User: The target is a methyltransferase from Bacillales, possibly just one domain: MARKISLYVDVPAVGQTLNFLVPGSMKVGNIIDLIVKIIHEEFHGIQAKKRGLMLVDTKNKVILNKNFNCLELDIHDGSNLMLM

The starting minibinder is: MSEEEAREFQELFWRARNRLKRNFPEPREDLEEYDEDIDQEELAREVREFIRELRRVLRRNGGDPGRREFLRRAIAAAELMEEILARQIERNQ

The predicted pose of the binder on its target:
Amino acid sequence: MARKISLYVDVPAVGQTLNFLVPGSMKVGNIIDLIVKIIHEEFHGIQAKKRGLMLVDTKNKVILNKNFNCLELDIHDGSNLMLM
Amino acid sequence: MSEEEAREFQELFWRARNRLKRNFPEPREDLEEYDEDIDQEELAREVREFIRELRRVLRRNGGDPGRREFLRRAIAAAELMEEILARQIERNQ
């Protein structure tokens, strides 16, 4: 049974911080795709293309590898991330 | 904030972010052309100048809560990129 992690993701393009519950086994690339889908649904006119978006750990100042999941990257409940 | 205003600020942010992204490539993305010739010190100067421009725009728009919030977040993103770049420069010394 996959344990879910609560993430707070700052999205400057929409001026909001979004909160997500994701399985710890979900790859960062898939998390980005999920956020992009939500942005498209709520904010018209945004070209939120998958290419070029990065998910960044704001505390550790590192760009998260899209091919790893939160467990592998040591991302925990309440982690503050930024999509840019 | 109206939908039109939100779209205008979102476009401003995407234009700004694309400028930063072009000058700060994501090294984990293979199969795309990787720009290994980037002068990190010149890039750091460009990011700093861009932050100054954003702060100037923020002062001119500080009475509009919608514009202020977008600009604050854009500045925070640019400052984060500046810190990441600074760490990379230190590691290369």
């Amino acid at each position: 049974m996959a344990r879910k992690i609560s993430l707070y993701v700052d999205v400057p393009a929409v001026g909001q911080t979004l909160n997500f519950l994701v399985p710890g086994s979900m790859k960062v690339g898939n998390i980005i795709d999920l956020i992009v889908k939500i942005i498209h649904e709520e904010f018209h006119g945004i070209q939120a293309k998958k290419r070029g978006l990065m998910l960044v750990d704001t505390k550790n100042k590192v760009i998260l590898n899209k091919n790893f999941n939160c467990l592998e990257l040591d991302i925990h409940d309440g982690s503050n991330l930024m999509l840019m | 904030m109206s939908e039109e205003e939100a779209r205008e600020f979102q476009e401003l942010f995407w234009r700004a972010r694309n400028r930063l992204k072009r000058n700060f490539p994501e090294p984990r993305e293979d199969l795309e052309e990787y720009d290994e010739d980037i002068d990190q010190e010149e890039l750091a100067r460009e990011v700093r100048e861009f932050i100054r421009e954003l702060r100037r725009v923020l002062r001119r728009n500080g009475g509009d809560p919608g514009r202020r919030e977008f600009l604050r977040r854009a500045i925070a993103a640019a400052e984060l990129m500046e810190e990441i770049l600074a760490r990379q420069i230190e590691r290369n010394q």

Where do they meet?

Model: The binder's first and third helices cover the target's Asp10 to Thr17 stretch, the Ile46 to Leu53 loop, and a largely hydrophobic patch including Val56, Ile63, Met82 and Met84, bordered by Lys61. Nothing here is measured in a lab: structures and effects alike are computed predictions.

User: What happens with tyrosine in place of the binder's Lys21 and serine in place of Glu69?

Model: The mutant is predicted to be neutral, so the start remains the working design. Lys21 only grazes the target's Gly52 and Met54, whereas tyrosine rests against Met54. Serine gives up a faint contact with the target's Gly15.

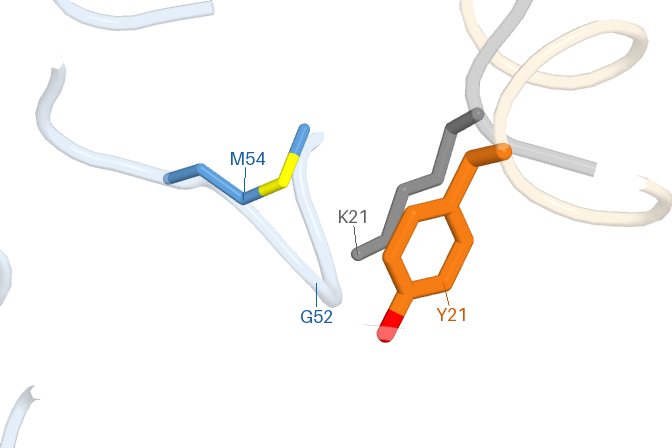
Tyrosine in place of Lys21, near target Gly52 and Met54; old side chains are gray, new ones orange and target residues blue. Throughout, dashed lines are the polar contacts of just the one model drawn; the description keeps to bonds found in a majority of the models.

User: And histidine in place of Arg7, with leucine in place of Lys21?

Model: It ranks about the same and is not kept. Histidine loses a glancing contact with the target's Gly45. Leucine, like tyrosine, lies against the target's Met54, so that hydrophobic contact seems to offer little here.

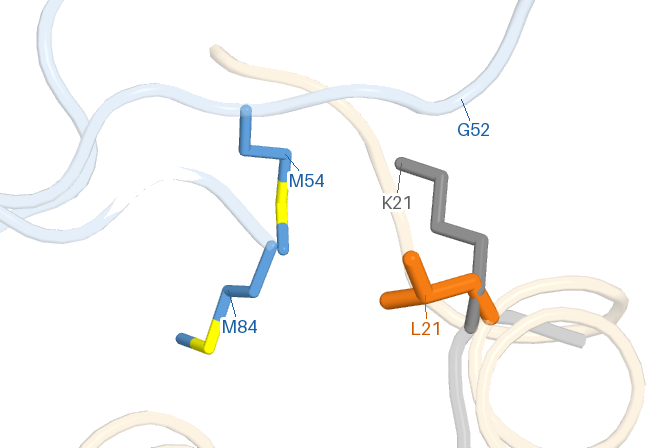
Leucine in place of Lys21, with target Gly52, Met54 and Met84.

User: Lysine in place of Glu69 and phenylalanine in place of Glu83?

Model: That ranks worse, and the binder can no longer be placed reliably. Glu69 hardly meets the target, but Glu83 lies against the target's Lys61. Removing an acid beside that positive charge may hurt, though either change could be responsible.

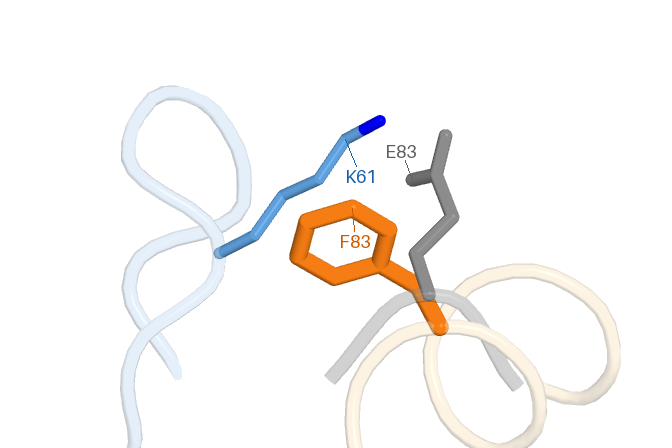
Phenylalanine in place of Glu83, with target Lys61.

User: What about glutamate in place of Gln10 and glutamine in place of Phe13?

Model: A predicted loss, with no trustworthy binding arrangement. In the working design, Gln10 touches the target's Ile46, and Phe13 covers its Pro12 and Ala13. More polar side chains plausibly suit these nonpolar neighbours less well.

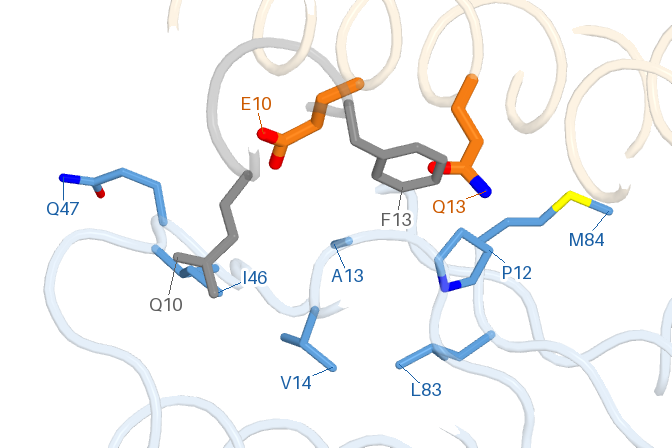
Glutamate in place of Gln10 and glutamine in place of Phe13, near target Pro12, Ala13 and Ile46.

User: Glutamate in place of Gln10, histidine in place of Phe24 and aspartate in place of Glu83?

Model: This is predicted to be deleterious, and the binder's position is uncertain. The changes put a charge by the target's Ile46, a more polar ring by its Ile63 and a shorter acid by its Lys61. Their effects cannot be separated.

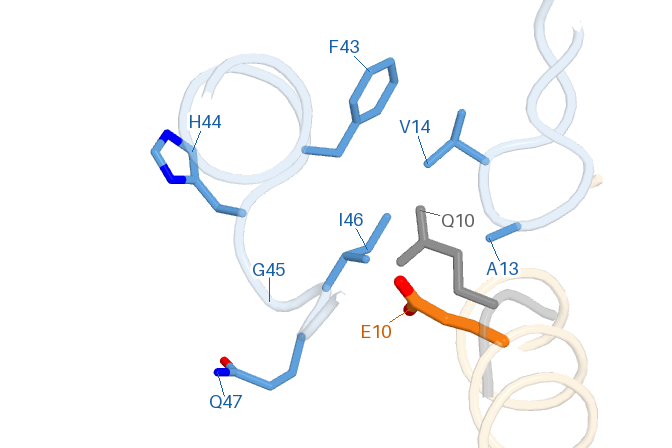
Glutamate in place of Gln10, near target Ala13, Gly45 and Ile46.

User: Asparagine in place of Glu26 and tryptophan in place of Glu83?

Model: The modelled interaction gets weaker, with no dependable placement. Glu26 skims the target's Ile63, Leu64 and Lys66, and Glu83 meets its Lys61. Both changes remove negative charge near a lysine, which may be the cost.

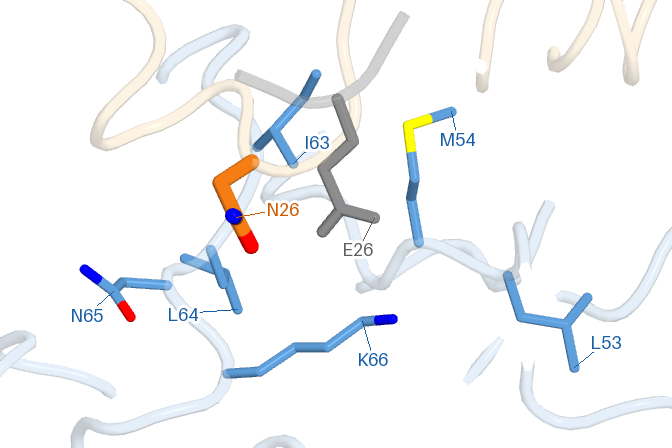
Asparagine in place of Glu26, near target Ile63, Leu64 and Lys66.

User: Phenylalanine in place of Arg28, again with tryptophan in place of Glu83?

Model: It ranks worse, and the model cannot settle on a binding mode. Arg28 has no lasting target contact to lose, so suspicion falls on replacing the acid beside the target's Lys61, although that change is not tested alone.

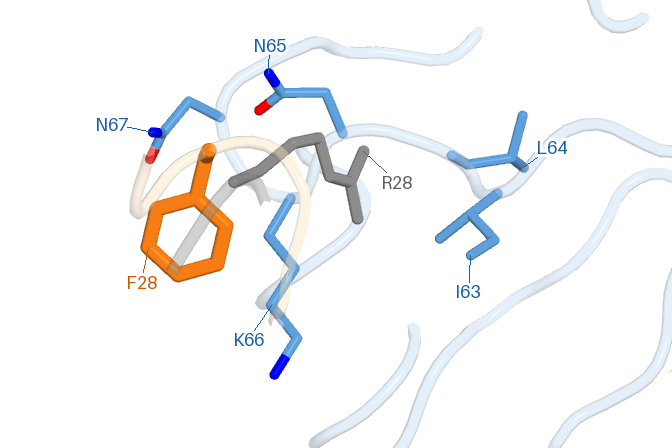
Phenylalanine in place of Arg28, near target Asn65, Lys66 and Asn67.

User: Glutamate in place of Arg28 and arginine in place of Ala76?

Model: A predicted gain, and this becomes the working design. Neither original residue holds a steady target contact. Glu28 just brushes the target's Asn67, while Arg76 reaches far enough to form a salt bridge with its Asp10. That charge pairing is a plausible contributor, though neighbours adjust too: the binder's Trp14 now meets the target's Met84.

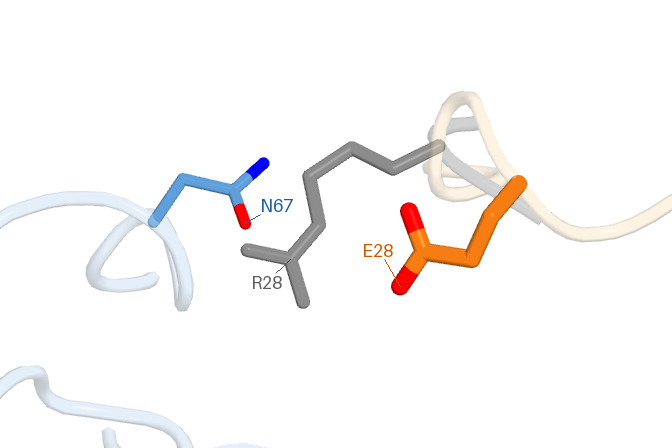
Glutamate in place of Arg28, with target Asn67.

User: Aspartate in place of Glu26, serine in place of Leu80 and glycine in place of Ile84?

Model: It ranks far worse and has no reliable placement. In the working design, Glu26 forms a salt bridge with the target's Lys66, Leu80 sits against its Val56, Thr58, Lys61 and Met82, and Ile84 against its Lys61 and Ile63. Serine and glycine probably leave that patch uncovered, and glycine may also loosen the helix.

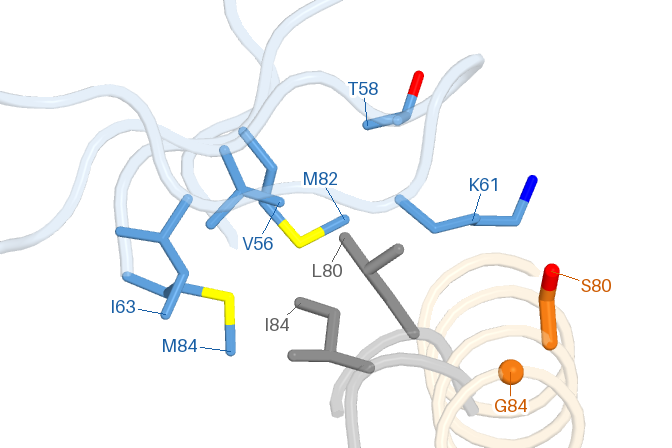
Serine in place of Leu80 and glycine in place of Ile84, near target Val56, Lys61, Ile63 and Met82.

User: Serine in place of Glu69 and tyrosine in place of Arg73?

Model: The modelled interaction gets stronger, and both changes join the working design. Serine turns a faint touch into a hydrogen bond with the target's Gly15 backbone. Tyrosine gives up Arg73's salt bridge to the target's Asp10, but lies along Asp10, Pro12, Gly15, Gln16 and Thr17, and still hydrogen-bonds to Thr17. A flat ring with a polar tip may suit this shallow stretch.

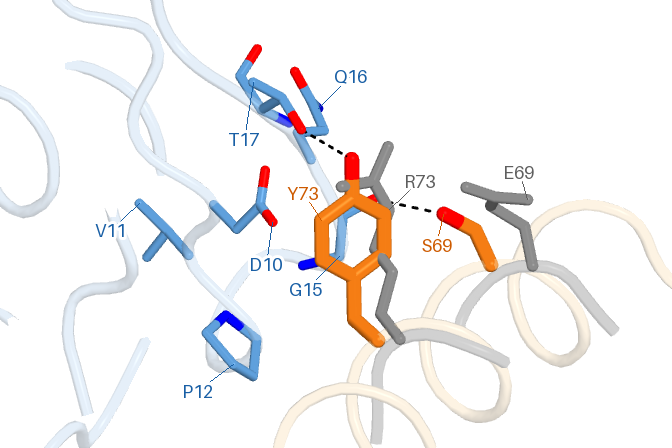
Tyrosine in place of Arg73 and serine in place of Glu69, with target Asp10, Pro12, Gly15 and Thr17.

User: Arginine in place of Gln10, tyrosine in place of Lys21 and asparagine in place of Ala74?

Model: This is a large predicted gain and the new working design. The binder shifts, and position 21 moves from the target's Met54 to its Arg51, Gly52, Leu53 and Met84, hydrogen-bonding to the Met84 backbone. Asn74 bonds to the backbone of the target's Pro12 and Ala13, which alanine's side chain cannot do. Position 10 has no steady contact before or after. Tyr21 appeared in a neutral mutant earlier, so any benefit probably depends on the accompanying changes.

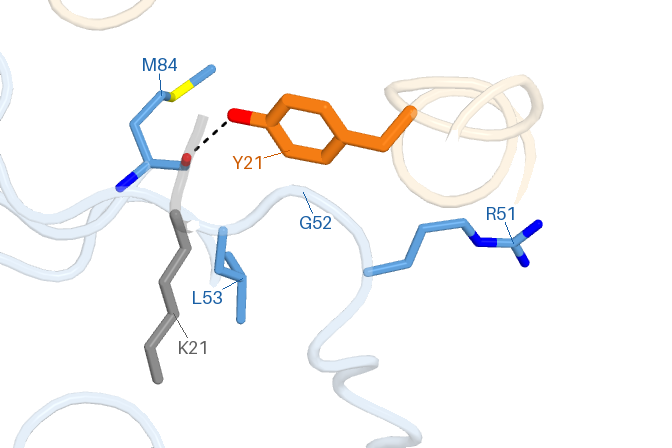
Tyrosine in place of Lys21, with target Arg51, Gly52, Leu53 and Met84.

User: Serine in place of Arg17, leucine in place of Gln40 and alanine in place of Glu90?

Model: A large predicted loss. Of these, only Arg17 reaches the target, lightly, at Ala13, Leu53 and Met84, and serine does not. The binder moves, its Phe13 and Trp14 leaving the target's Ala13, and Trp14 also leaving Ala48.

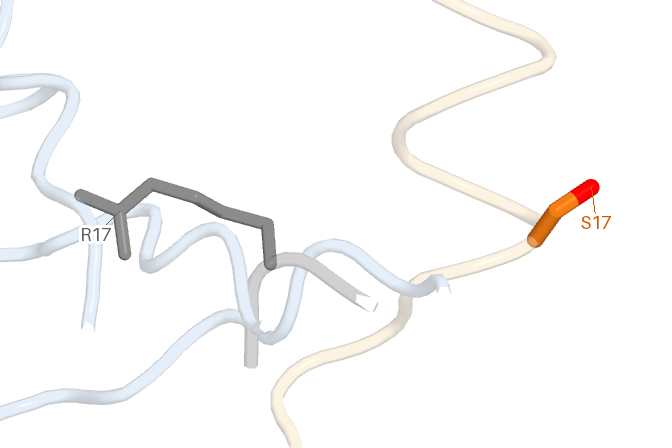
Serine in place of Arg17, with no target residue close enough to show.

User: Serine in place of Arg17 with lysine in place of Arg55?

Model: This too ranks far worse. Position 55 makes no steady target contact either way, yet the binder shifts and loses the same Phe13 and Trp14 contacts. Arg17 may support this arrangement more than its light contacts suggest.

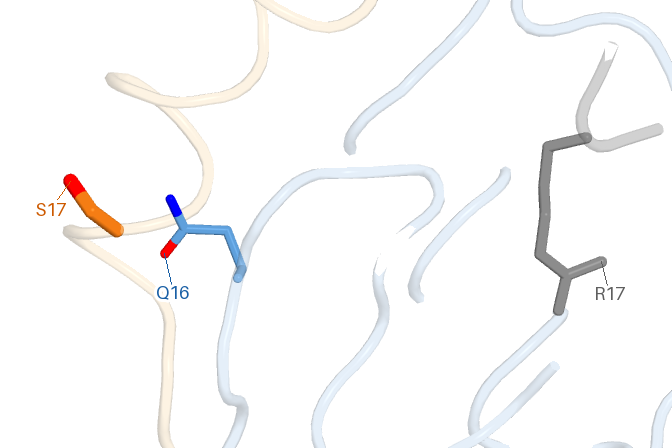
Serine in place of Arg17, with target Gln16.

User: Aspartate in place of both Asn18 and Glu83?

Model: The pair is predicted to weaken binding greatly. Position 18 loses a marginal contact with the target's Gln47. Asp83 keeps the salt bridge to the target's Lys61 but lacks glutamate's packing against it, so length may matter alongside charge. The binder's Phe50 also leaves the target's Met84, but these small local differences hardly explain so large a drop.

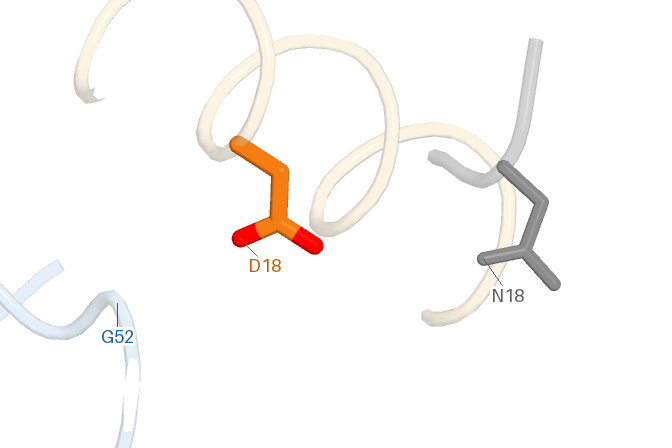
Aspartate in place of Asn18, with target Gly52.

User: Leucine in place of Tyr34, arginine in place of Glu36 and lysine in place of Tyr73?

Model: The modelled interaction gets much weaker. Tyr34 hydrogen-bonds to the target's Gly29, Asn30, Asp33 and Asn67, and Glu36 lies against its Asn65 and Lys66. The binder shifts and neither replacement holds on, while Lys73 only skims the target's Pro12 and Gly15, where tyrosine packed. Leucine lacks a hydroxyl, and arginine may be repelled by Lys66.

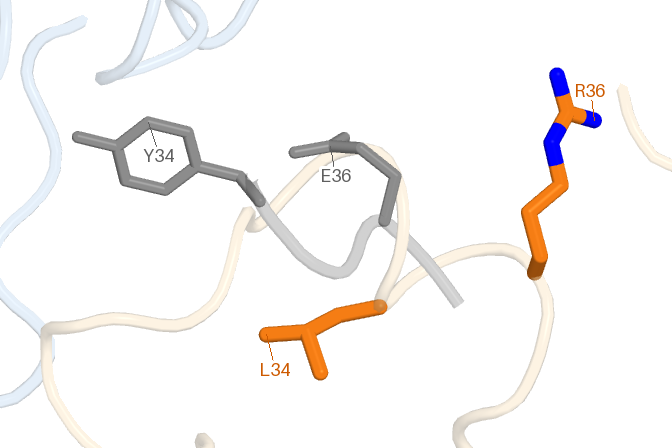
Leucine in place of Tyr34 and arginine in place of Glu36, with no target residue near enough to show.

User: Serine in place of Arg17 and alanine in place of Arg91?

Model: It ranks worse. Position 91 has no steady target contact, while Ser17 ends up grazing the target's Thr17 and Asn19. The binder's Phe13 and Trp14 are displaced again. Three different pairings now implicate the loss of Arg17, without isolating it.

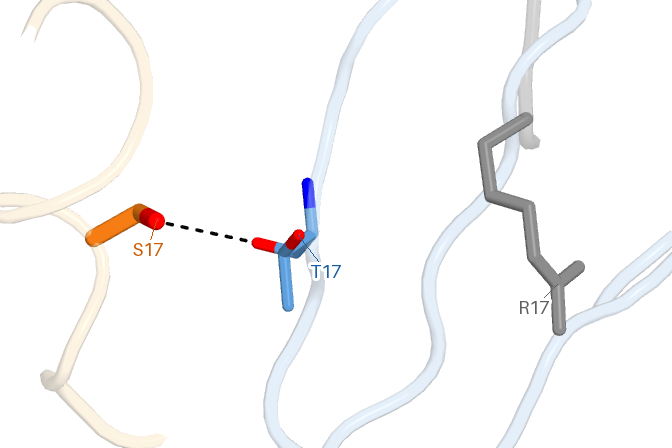
Serine in place of Arg17, with target Thr17.

User: Leucine in place of Arg19 and glutamate in place of Leu31?

Model: This is predicted to be strongly deleterious. Position 19 holds no target contact, and position 31 trades light contact with the target's Asn30 and Asp33 for a brush with its Arg51. The binder shifts, breaking Tyr21's hydrogen bond to the target's Met84. Repulsion from Asp33 is conceivable, but the contacts leave the cause unclear.

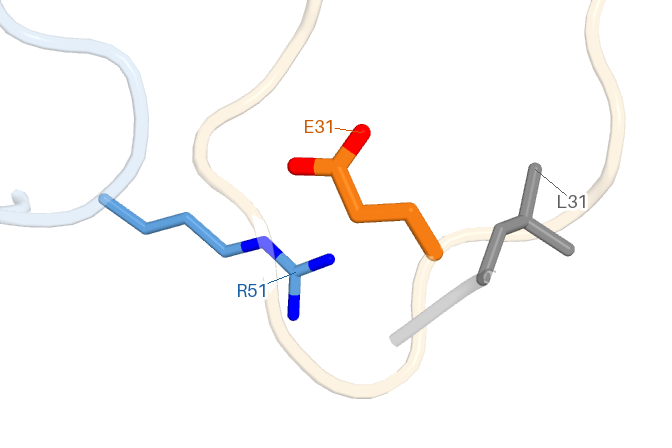
Glutamate in place of Leu31, with target Arg51.

User: Tryptophan in place of Tyr34 and valine in place of Phe70?

Model: A predicted loss. The binder moves, and tryptophan keeps none of Tyr34's contacts, perhaps because, like leucine, it lacks the hydroxyl. Valine touches the target's Val14, whereas the broader Phe70 covers its Ala13 and Gly15.

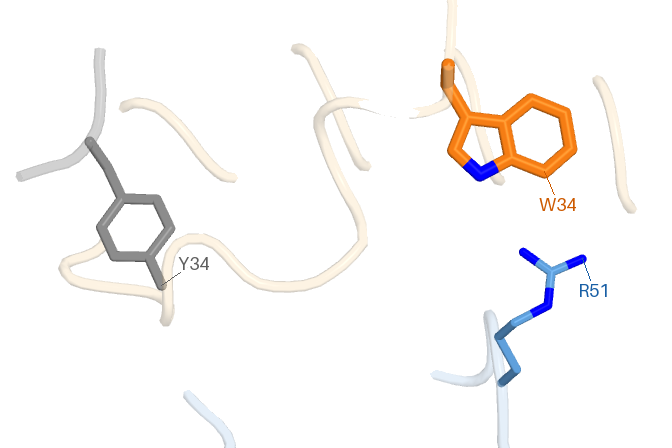
Tryptophan in place of Tyr34, with target Arg51.

User: Which design comes out best overall?

Model: The working design, carrying Arg10, Tyr21, Glu28, Ser69, Tyr73, Asn74 and Arg76. It ranks far better than the start, and its interface is predicted with confidence. Its sequence is: MSEEEAREFRELFWRARNRLYRNFPEPEEDLEEYDEDIDQEELAREVREFIRELRRVLRRNGGDPGRRSFLRYNIRAAELMEEILARQIERNQ

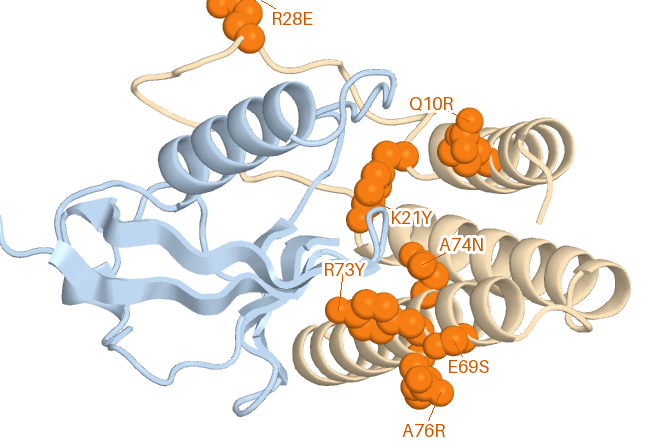
The final complex, with the target pale blue, the binder pale orange and side chains that differ from the start as orange spheres.

User: What does this target want from a binder?

Model: The predictions favor aromatic residues at binder positions 13, 14, 70 and 73 around the target's Pro12 to Gly15 loop, with Asn74 bonding to its backbone. They favor hydrophobic side chains at binder positions 80, 81 and 84 over the target's Met54, Val56, Ile63 and adjoining residues, and glutamate at binder position 83 beside the target's Lys61.

In the binder's long loop, they favor Tyr21 reaching the target's Met84, Tyr34 bonding near its Asn30 and Asp33, and Glu36 by its Lys66. Arg76's salt bridge and Ser69's hydrogen bond do not persist in the final model, so neither looks essential.

Although changes always come in groups, the predictions argue against shrinking the binder's Arg17, Leu80 or Ile84, replacing its Tyr34, or making its Glu83 shorter or aromatic.